Biochemist: How does an antibody grip a surface where greasy leucines and aromatic rings lie among charged side chains and exposed backbone? That is the problem posed by the Toprim domain of the recombination protein RecR from Synechocystis.

Target: SVICVVSDPRDVIALEKTREFRGKYHVLGGVISPMDGIGPEQLTIQPLLHRVSQPEIKEVILAISPSVEGETTTLYLGKLLQPFTKVTRIAFGLP

Starting antibody Fv: VH: QVQLQESGPGLVKPSQTLSLTCSFSGFSLSTGMTIYGWIRQPSGKGLEWLAYINYDDGKYYNPSLKSRLTISKDTSKNQVSLKITSVTAADTAVYFCARLNYKGAEYWGQGTLVTVSS VL: DIQMTQSTSSLSASVGDRVTITCRASQRIISSLAWYQQKPGKAVKLLIYYASSLYSGVPSRFSGSGSGTDYTLTISSLQQEDFATYFCQQLLGIQFTFGQGTKLEIK

Computed backbone of the complex, before any changes:
Amino acid sequence: SVICVVSDPRDVIALEKTREFRGKYHVLGGVISPMDGIGPEQLTIQPLLHRVSQPEIKEVILAISPSVEGETTTLYLGKLLQPFTKVTRIAFGLP
Amino acid sequence: QVQLQESGPGLVKPSQTLSLTCSFSGFSLSTGMTIYGWIRQPSGKGLEWLAYINYDDGKYYNPSLKSRLTISKDTSKNQVSLKITSVTAADTAVYFCARLNYKGAEYWGQGTLVTVSS
Amino acid sequence: DIQMTQSTSSLSASVGDRVTITCRASQRIISSLAWYQQKPGKAVKLLIYYASSLYSGVPSRFSGSGSGTDYTLTISSLQQEDFATYFCQQLLGIQFTFGQGTKLEIK
């Protein structure tokens, strides 16, 4: 009952290879990027909010790449989710 | 069905403590990753959030009022309470309790009027 | 904290009119915004969430739009029961501030 949020489907594969996480994944499909015209409505944020609101979900892990846009997306999602569920950030790319 | 009911004193003298209780029915306070909050509205004015309390007893207060506010939750009684210390006439308002999720405040009580007057 | 401004406090309109109510945030809230309807003697109702999603049971004549700092609530064909006060609220972060409200009155 933990959801791990990633920006790209390939990140699911990478995290599965570590065998350190046994939970559900949510793929955003990108990051918020005003310069590229990518707003939150173009990402799967609303479906994520619906999943998090389910009673079985106890924690959300944000595992988004630490690029400028990735950090912005992580901060936005943290602010959006933290009132309603436990939010944890992890360093993307660790072995 | 979800119902929220505020209970308060009606009239409070200046400098005293205002105590409010919200009673919930139709659900348990600890389900659904929801938060519970208090919002007030002075006559003819807008809505002002005061405080909310989350699933893990996390408490958040409006910074302009923080030193005077205390929110608490009693899961055995299915109640959420708010105290406001050192009240003045500026605290006269209708007080609402609400249950919120990511969509916003889905359920509101009908509100209870509190008048601060000597 | 994030301030929400509804610059129009009162708006007059007739049944059948298209009405637009605006709300501006002091910083980007990235569509984390709800709209509410308040009538005297009635419980406050959630109309729109996440800036543009229609809440269950709300008539389809209500719609929301906007992004960044600027958001609007539109009523496409005003009905008698729509005369009320409308509030926006931001839900980004821990401070859930409201706009001042816009009262919609019969012309």

Structural biologist: It has to cover the nonpolar patches while giving buried polar groups new partners. All structures and binding changes here are computed predictions, not observations. Numbering is sequential along each chain; antibody residues are marked heavy or light, and all others are the target's.

Biochemist: The first step makes heavy isoleucine 35 to leucine, heavy tyrosine 102 to tryptophan and light phenylalanine 96 to histidine. Is that variant going to bind worse?

Structural biologist: No, it is predicted to bind better, and becomes the baseline. Heavy Trp102 keeps the tyrosine's packing against Leu49 and His50, reaches Gln46 and Phe84, and hydrogen-bonds to Ser53 and the Leu49 backbone. Heavy Leu35 adds Pro83, while light His96 largely withdraws from Pro83 and Phe84. The broader indole plausibly helps, though no mutation is isolated.

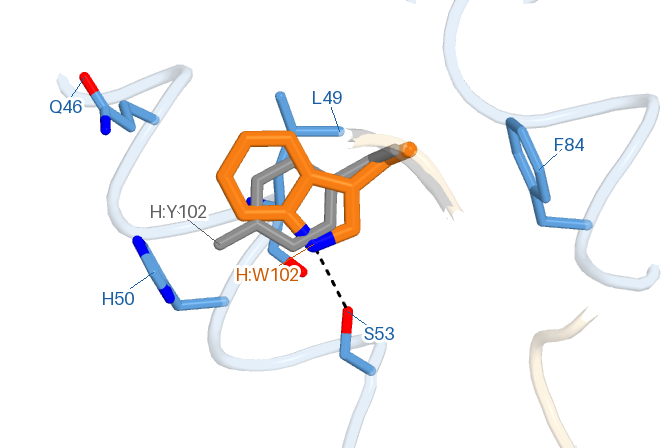
Heavy tyrosine 102 to tryptophan, old side chain gray and new orange, with target Gln46, Leu49, His50, Ser53 and Phe84 in blue. Only one of the repeated predictions is pictured each time, with dashes for its possible hydrogen bonds; the discussion ignores those that don't recur across predictions.

Biochemist: What do heavy methionine 33 to threonine, light isoleucine 30 to leucine and light leucine 92 to aspartate do to affinity?

Structural biologist: They sharply reduce predicted affinity. Heavy Thr33 loses Val52 and Ser53, and light Leu30 trades Leu80 for Glu41 and Ile45. Light Asp92 only grazes the patch that leucine covers at Tyr76, Lys79 and Leu80, probably a poor home for a carboxylate.

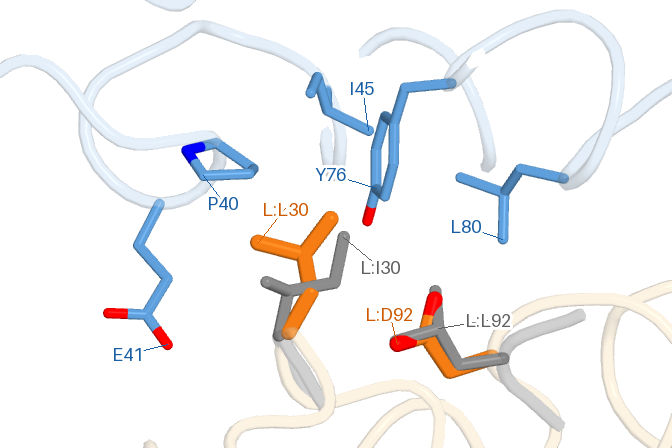
Light isoleucine 30 to leucine and leucine 92 to aspartate near Pro40, Tyr76 and Leu80, with the old binder overlaid on the new pose.

Biochemist: Would light isoleucine 30 to tyrosine, light tyrosine 49 to glutamine and light leucine 92 to glutamine bind less well than the baseline?

Structural biologist: Yes, far less well in the model. Light Gln92 retains only Lys79, and light Tyr30 also leaves Leu80, suggesting a cost for uncovering that nonpolar patch. Light Gln49 loses already faint contacts.

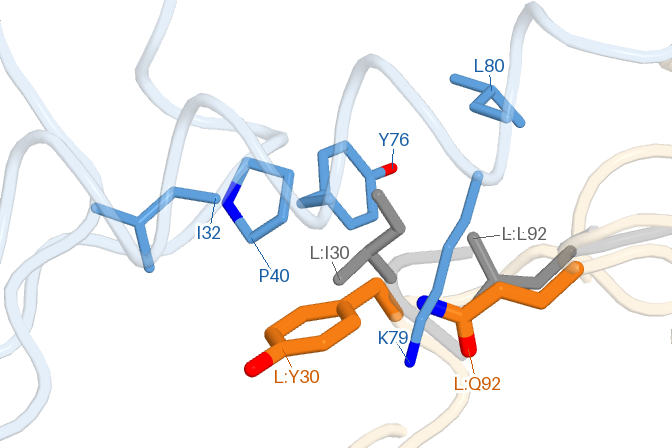
Light isoleucine 30 to tyrosine and leucine 92 to glutamine near Pro40, Tyr76, Lys79 and Leu80.

Biochemist: Is binding going to suffer with heavy leucine 35 to isoleucine, heavy aspartate 56 to arginine and heavy asparagine 101 to threonine?

Structural biologist: No, predicted binding is about equal, so the baseline stays. Heavy Ile35 loses Pro83, and heavy Arg56 meets the likewise positive Lys86. New contacts with Pro55 and Lys58 may compensate.

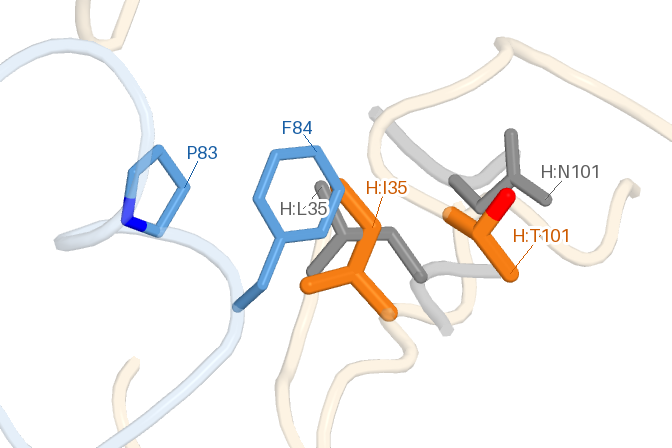
Heavy leucine 35 to isoleucine and asparagine 101 to threonine beside Pro83 and Phe84.

Biochemist: How does affinity respond to heavy tryptophan 102 to tyrosine, light isoleucine 30 to leucine and light isoleucine 94 to threonine?

Structural biologist: It is predicted to fall steeply. Heavy Tyr102 lacks tryptophan's hydrogen bonds and its reach to Gln46 and Phe84, and light Leu30 loses Leu80. Light Thr94 settles against Pro83, apparently too small a gain.

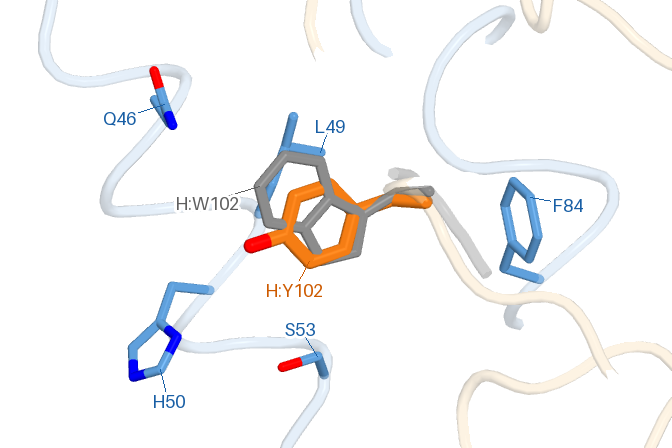
Heavy tryptophan 102 to tyrosine among Gln46, Leu49, His50, Ser53 and Phe84.

Biochemist: Would heavy tyrosine 55 to leucine, light tyrosine 49 to leucine and light leucine 92 to aspartate bind less well?

Structural biologist: Yes, far less well by prediction. Heavy Tyr55's packing on Thr85 and light Leu92's patch are at stake, but no reliable pose emerges, so contacts cannot explain the loss.

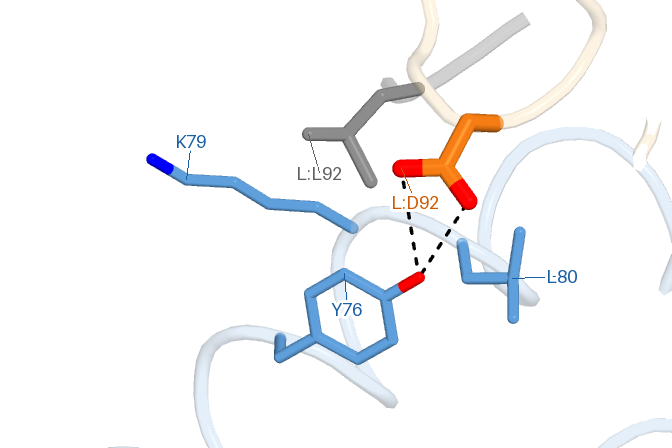
Light leucine 92 to aspartate with Tyr76, Lys79 and Leu80.

Biochemist: Is the variant with heavy asparagine 101 to tryptophan, light arginine 28 to tyrosine and light serine 53 to histidine going to bind worse?

Structural biologist: Yes, worse, as modelled. Heavy Trp101 gains Ser53, and light Tyr28 gains Pro40 and Tyr76. However, light His53 replaces a hydrogen bond to Gln46 with packing, and heavy Trp102 loses Phe84 and its Ser53 bond. The added rings may displace better interactions.

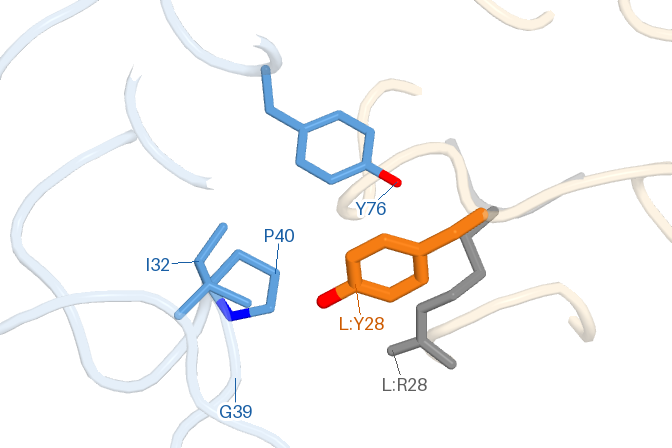
Light arginine 28 to tyrosine near Pro40 and Tyr76.

Biochemist: What happens to affinity with heavy tyrosine 60 to leucine, light tyrosine 49 to threonine and light tyrosine 50 to asparagine?

Structural biologist: Computed affinity drops greatly. Of these rings, only light Tyr50 rests firmly on the target, at Gln46 and Leu49. Its removal is a suspect, but the new pose is too uncertain to tell.

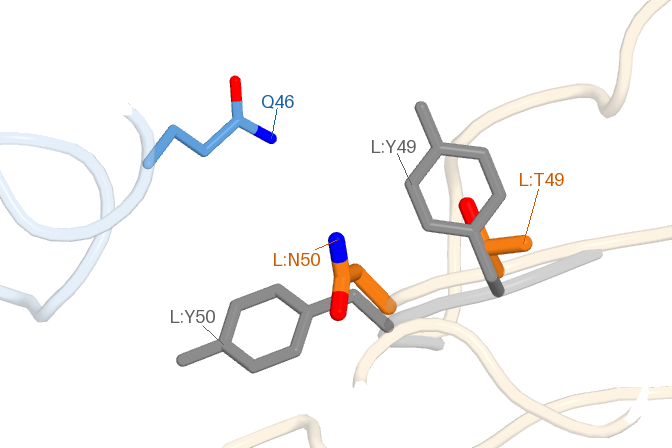
Light tyrosine 50 to asparagine and tyrosine 49 to threonine with Gln46, the old binder overlaid on the new pose.

Biochemist: Would heavy asparagine 101 to threonine, heavy tryptophan 102 to tyrosine and light isoleucine 30 to glutamate bind less well than the baseline?

Structural biologist: Probably, though the prediction leaves doubt. Heavy Tyr102 holds only Leu49. Light Glu30 gains a backbone hydrogen bond to Tyr76 but gives up Pro40 and Leu80, while heavy Thr101 stays peripheral.

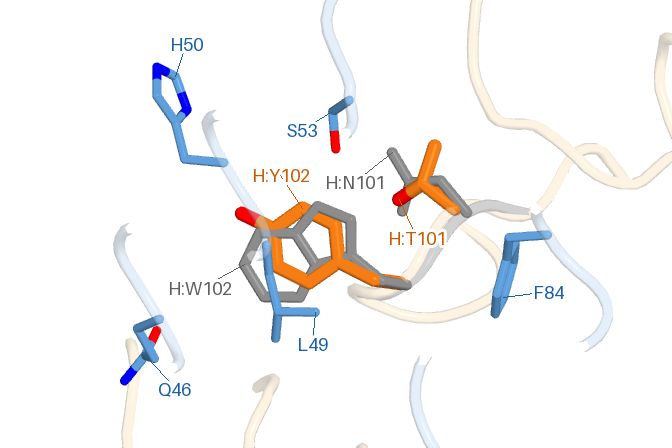
Heavy tryptophan 102 to tyrosine and asparagine 101 to threonine near Leu49, His50 and Phe84.

Biochemist: Is binding going to weaken with heavy methionine 33 to valine, heavy asparagine 101 to phenylalanine and light leucine 92 to methionine?

Structural biologist: Yes, the prediction is far worse. The shorter heavy Val33 misses Phe84 and Thr85, light Met92 misses Leu80, and heavy Phe101 merely brushes Phe84. Nonpolar character alone seems insufficient without matching shape.

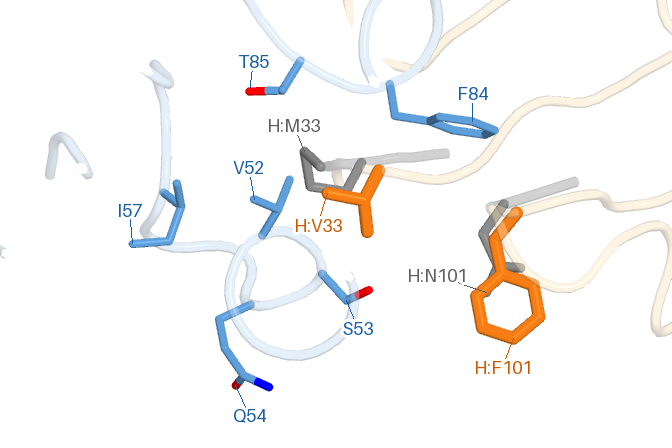
Heavy methionine 33 to valine and asparagine 101 to phenylalanine near Val52, Ser53, Phe84 and Thr85.

Biochemist: What do heavy leucine 35 to aspartate, heavy lysine 103 to glutamine and light tyrosine 50 to serine do to affinity?

Structural biologist: They greatly reduce expected affinity, leaving no trustworthy pose to interpret. Charge beside Pro83 and Phe84, or losing the ring against Leu49, could each be costly.

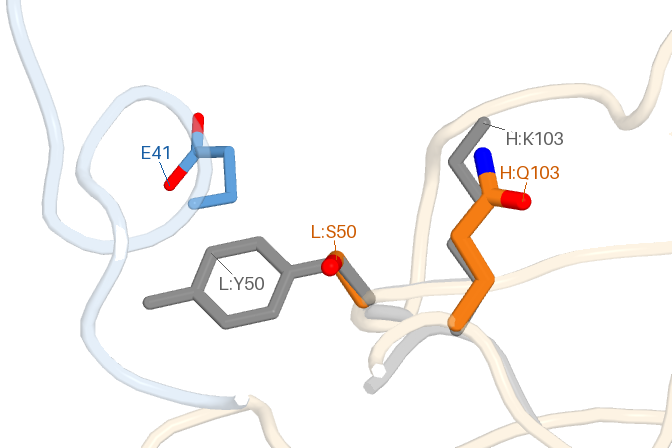
Light tyrosine 50 to serine and heavy lysine 103 to glutamine with Glu41, the old binder overlaid on the new pose.

Biochemist: Would heavy asparagine 101 to methionine, light tyrosine 50 to lysine and light histidine 96 to phenylalanine bind less well?

Structural biologist: Yes, much less well in the model, with the placement unresolved. Every replacement of light Tyr50 so far shares that result, which implicates its packing without isolating it.

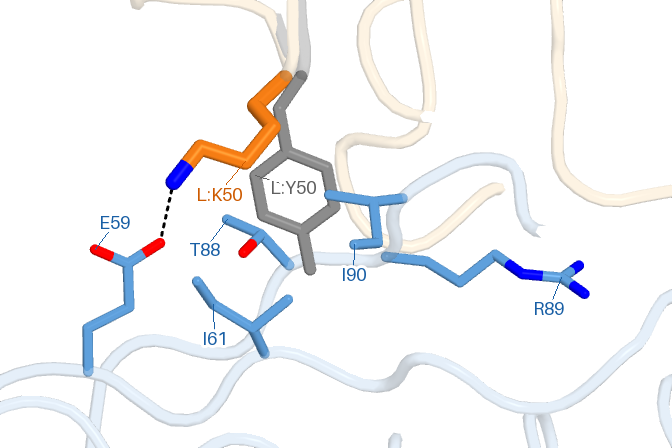
Light tyrosine 50 to lysine with Glu59, Ile61 and Arg89, the old binder overlaid on the new pose.

Biochemist: Is the variant with heavy glycine 32 to arginine, heavy leucine 100 to isoleucine and heavy asparagine 101 to threonine going to bind worse?

Structural biologist: No, it is predicted to bind better, and all three enter the baseline. Where glycine has no lasting contact, heavy Arg32 lies along Lys58 and hydrogen-bonds to Thr85 and the Ile57 backbone. Exposed loop backbone plausibly suits its long, hydrogen-donating side chain. The other two still just skim Phe84, and heavy Trp102 loses Phe84 and its Leu49 bond.

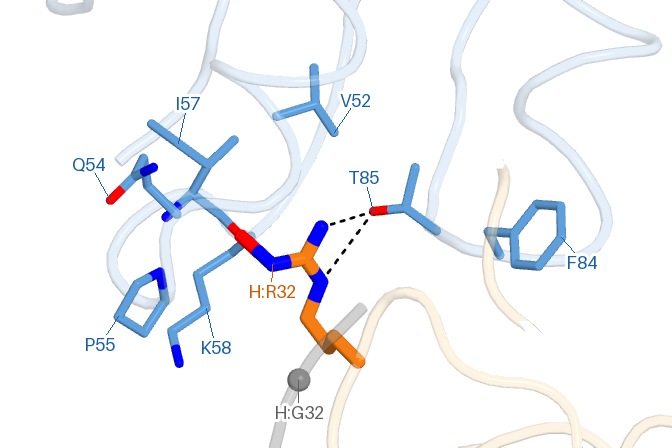
Heavy glycine 32 to arginine beside Ile57, Lys58 and Thr85.

Biochemist: How do heavy arginine 32 to glycine, heavy methionine 33 to leucine and heavy tryptophan 102 to tyrosine affect affinity?

Structural biologist: They cut predicted affinity severely. The arginine's hydrogen bonds vanish, heavy Leu33 loses both packing and backbone pairing with Phe84, and heavy Tyr102 loses Gln46 and the Ser53 bond.

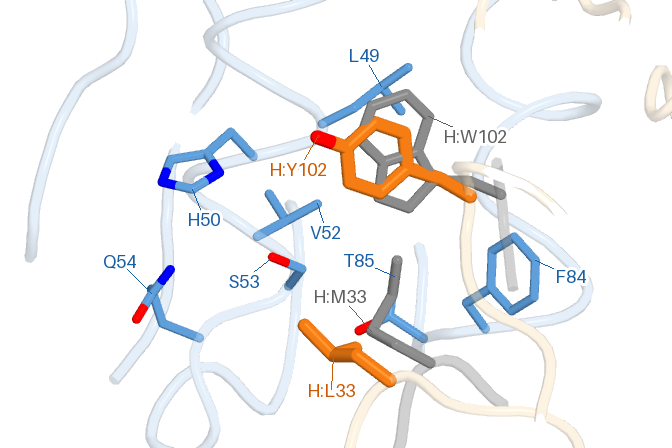
Heavy methionine 33 to leucine and tryptophan 102 to tyrosine near Leu49, Val52, Ser53 and Phe84.

Biochemist: Would heavy arginine 32 to histidine, heavy tryptophan 102 to tyrosine and light isoleucine 30 to glutamate bind less well?

Structural biologist: No, about as well by prediction, and the baseline stands. Heavy His32 preserves the bonds to Ile57 and Thr85. Heavy Tyr102 keeps only Leu49, perhaps offset by new hydrogen bonds from the light Glu30 backbone and light Tyr50 to Tyr76, and from light Ser31 to Glu41.

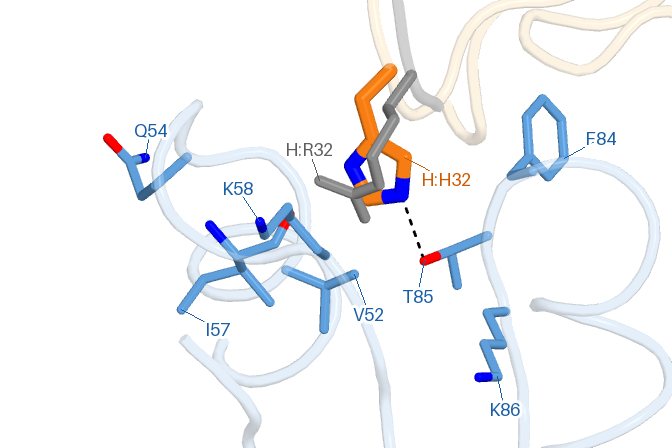
Heavy arginine 32 to histidine beside Ile57, Lys58 and Thr85.

Biochemist: Is binding going to be worse with heavy methionine 33 to phenylalanine, heavy threonine 101 to leucine and light isoleucine 30 to alanine?

Structural biologist: Yes, worse, as computed. Heavy Phe33 adds Ser53 and Leu81 but loses the backbone bond to Phe84, possibly because of its rigid bulk. Heavy Leu101 remains marginal, light Ala30 loses Leu80, and heavy Trp102 loses its Ser53 bond.

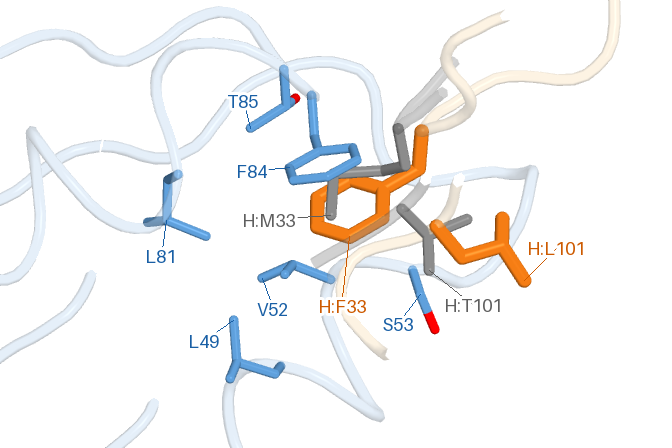
Heavy methionine 33 to phenylalanine and threonine 101 to leucine near Val52, Leu81 and Phe84.

Biochemist: What do heavy arginine 32 to glycine, heavy threonine 34 to valine and heavy tryptophan 102 to tyrosine do to affinity?

Structural biologist: They lower modelled affinity greatly. The hydrogen bonds to Ile57, Thr85 and Ser53 go, along with heavy Met33's backbone bond. Heavy Val34, like threonine, hardly meets Phe84.

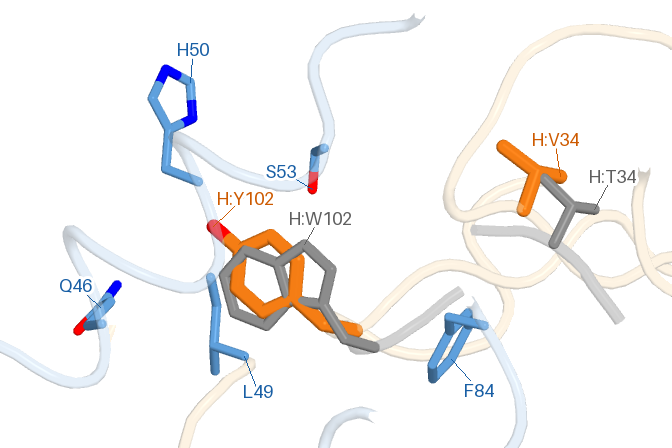
Heavy tryptophan 102 to tyrosine and threonine 34 to valine near Leu49, His50, Ser53 and Phe84.

Biochemist: Would heavy threonine 34 to valine, light isoleucine 30 to glutamate and light isoleucine 94 to serine bind less well than the baseline?

Structural biologist: No, it is expected to bind better, and all three carry forward. Light Glu30 keeps Pro40 and Tyr76, exchanging Leu80 for a backbone hydrogen bond to Tyr76. Heavy Arg32 gains bonds to the Val52 and Gln54 backbone. Heavy Val34 and light Ser94 make little or no contact, so any contribution is presumably indirect.

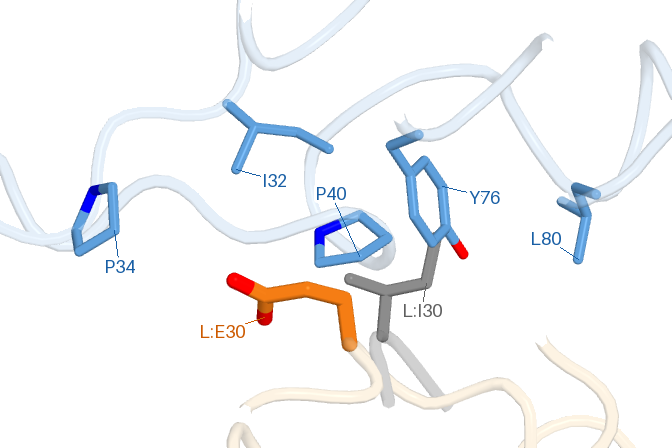
Light isoleucine 30 to glutamate near Pro40, Tyr76 and Leu80.

Biochemist: Is the variant with heavy serine 30 to asparagine, heavy tryptophan 102 to tyrosine and light glutamate 30 to isoleucine going to bind worse?

Structural biologist: Yes, the prediction is worse. Heavy Tyr102 retains only Leu49, and light Ile30 regains Leu80 but loses the Tyr76 bond. Heavy Asn30 stays off the target, while heavy Arg32 exchanges its backbone partners for Lys58.

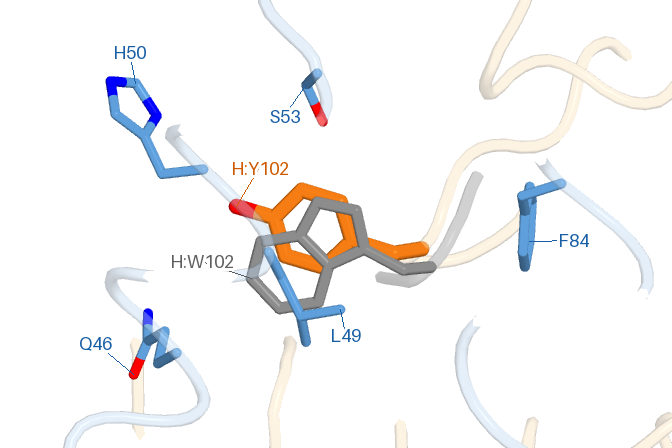
Heavy tryptophan 102 to tyrosine with Gln46, Leu49, His50 and Ser53.

Biochemist: Which design comes out best overall?

Structural biologist: The standing baseline, predicted to bind far better than the start. It carries heavy Arg32, Val34, Leu35, Ile100, Thr101 and Trp102, with light Glu30, Ser94 and His96.

Its sequence: VH: QVQLQESGPGLVKPSQTLSLTCSFSGFSLSTRMVLYGWIRQPSGKGLEWLAYINYDDGKYYNPSLKSRLTISKDTSKNQVSLKITSVTAADTAVYFCARITWKGAEYWGQGTLVTVSS VL: DIQMTQSTSSLSASVGDRVTITCRASQRIESSLAWYQQKPGKAVKLLIYYASSLYSGVPSRFSGSGSGTDYTLTISSLQQEDFATYFCQQLLGSQHTFGQGTKLEIK

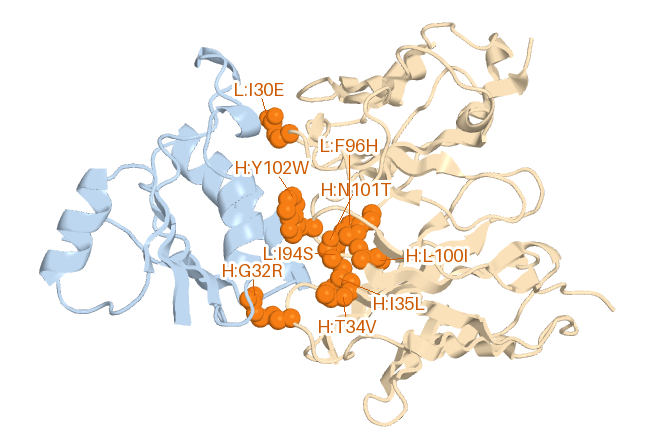
The final complex, target pale blue and binder pale orange, with side chains that differ from the start as orange spheres.

Biochemist: So what does this target want from a binder?

Structural biologist: Every step bundles mutations, so individual preferences are inferences. On the heavy chain, the predictions favor a hydrogen-bonding side chain at position 32, arginine or perhaps histidine, facing Thr85 and the Ile57 backbone. They favor flexible heavy Met33 between Val52 and Phe84, nonpolar heavy Leu35 over Pro83 and Phe84, and heavy Trp102 spanning Gln46 to Ser53.

On the light chain, they favor light Tyr50 against Gln46 and light Leu92 on Tyr76, Lys79 and Leu80. Light Glu30 fits beside Tyr76, though its benefit depends on accompanying mutations.

They disfavor charge on the nonpolar patches, returning heavy Arg32 to glycine, large side chains at heavy position 101, and replacing heavy Met33, light Tyr50 or light Leu92. Variants that swap heavy Trp102 for tyrosine are predicted at best to break even.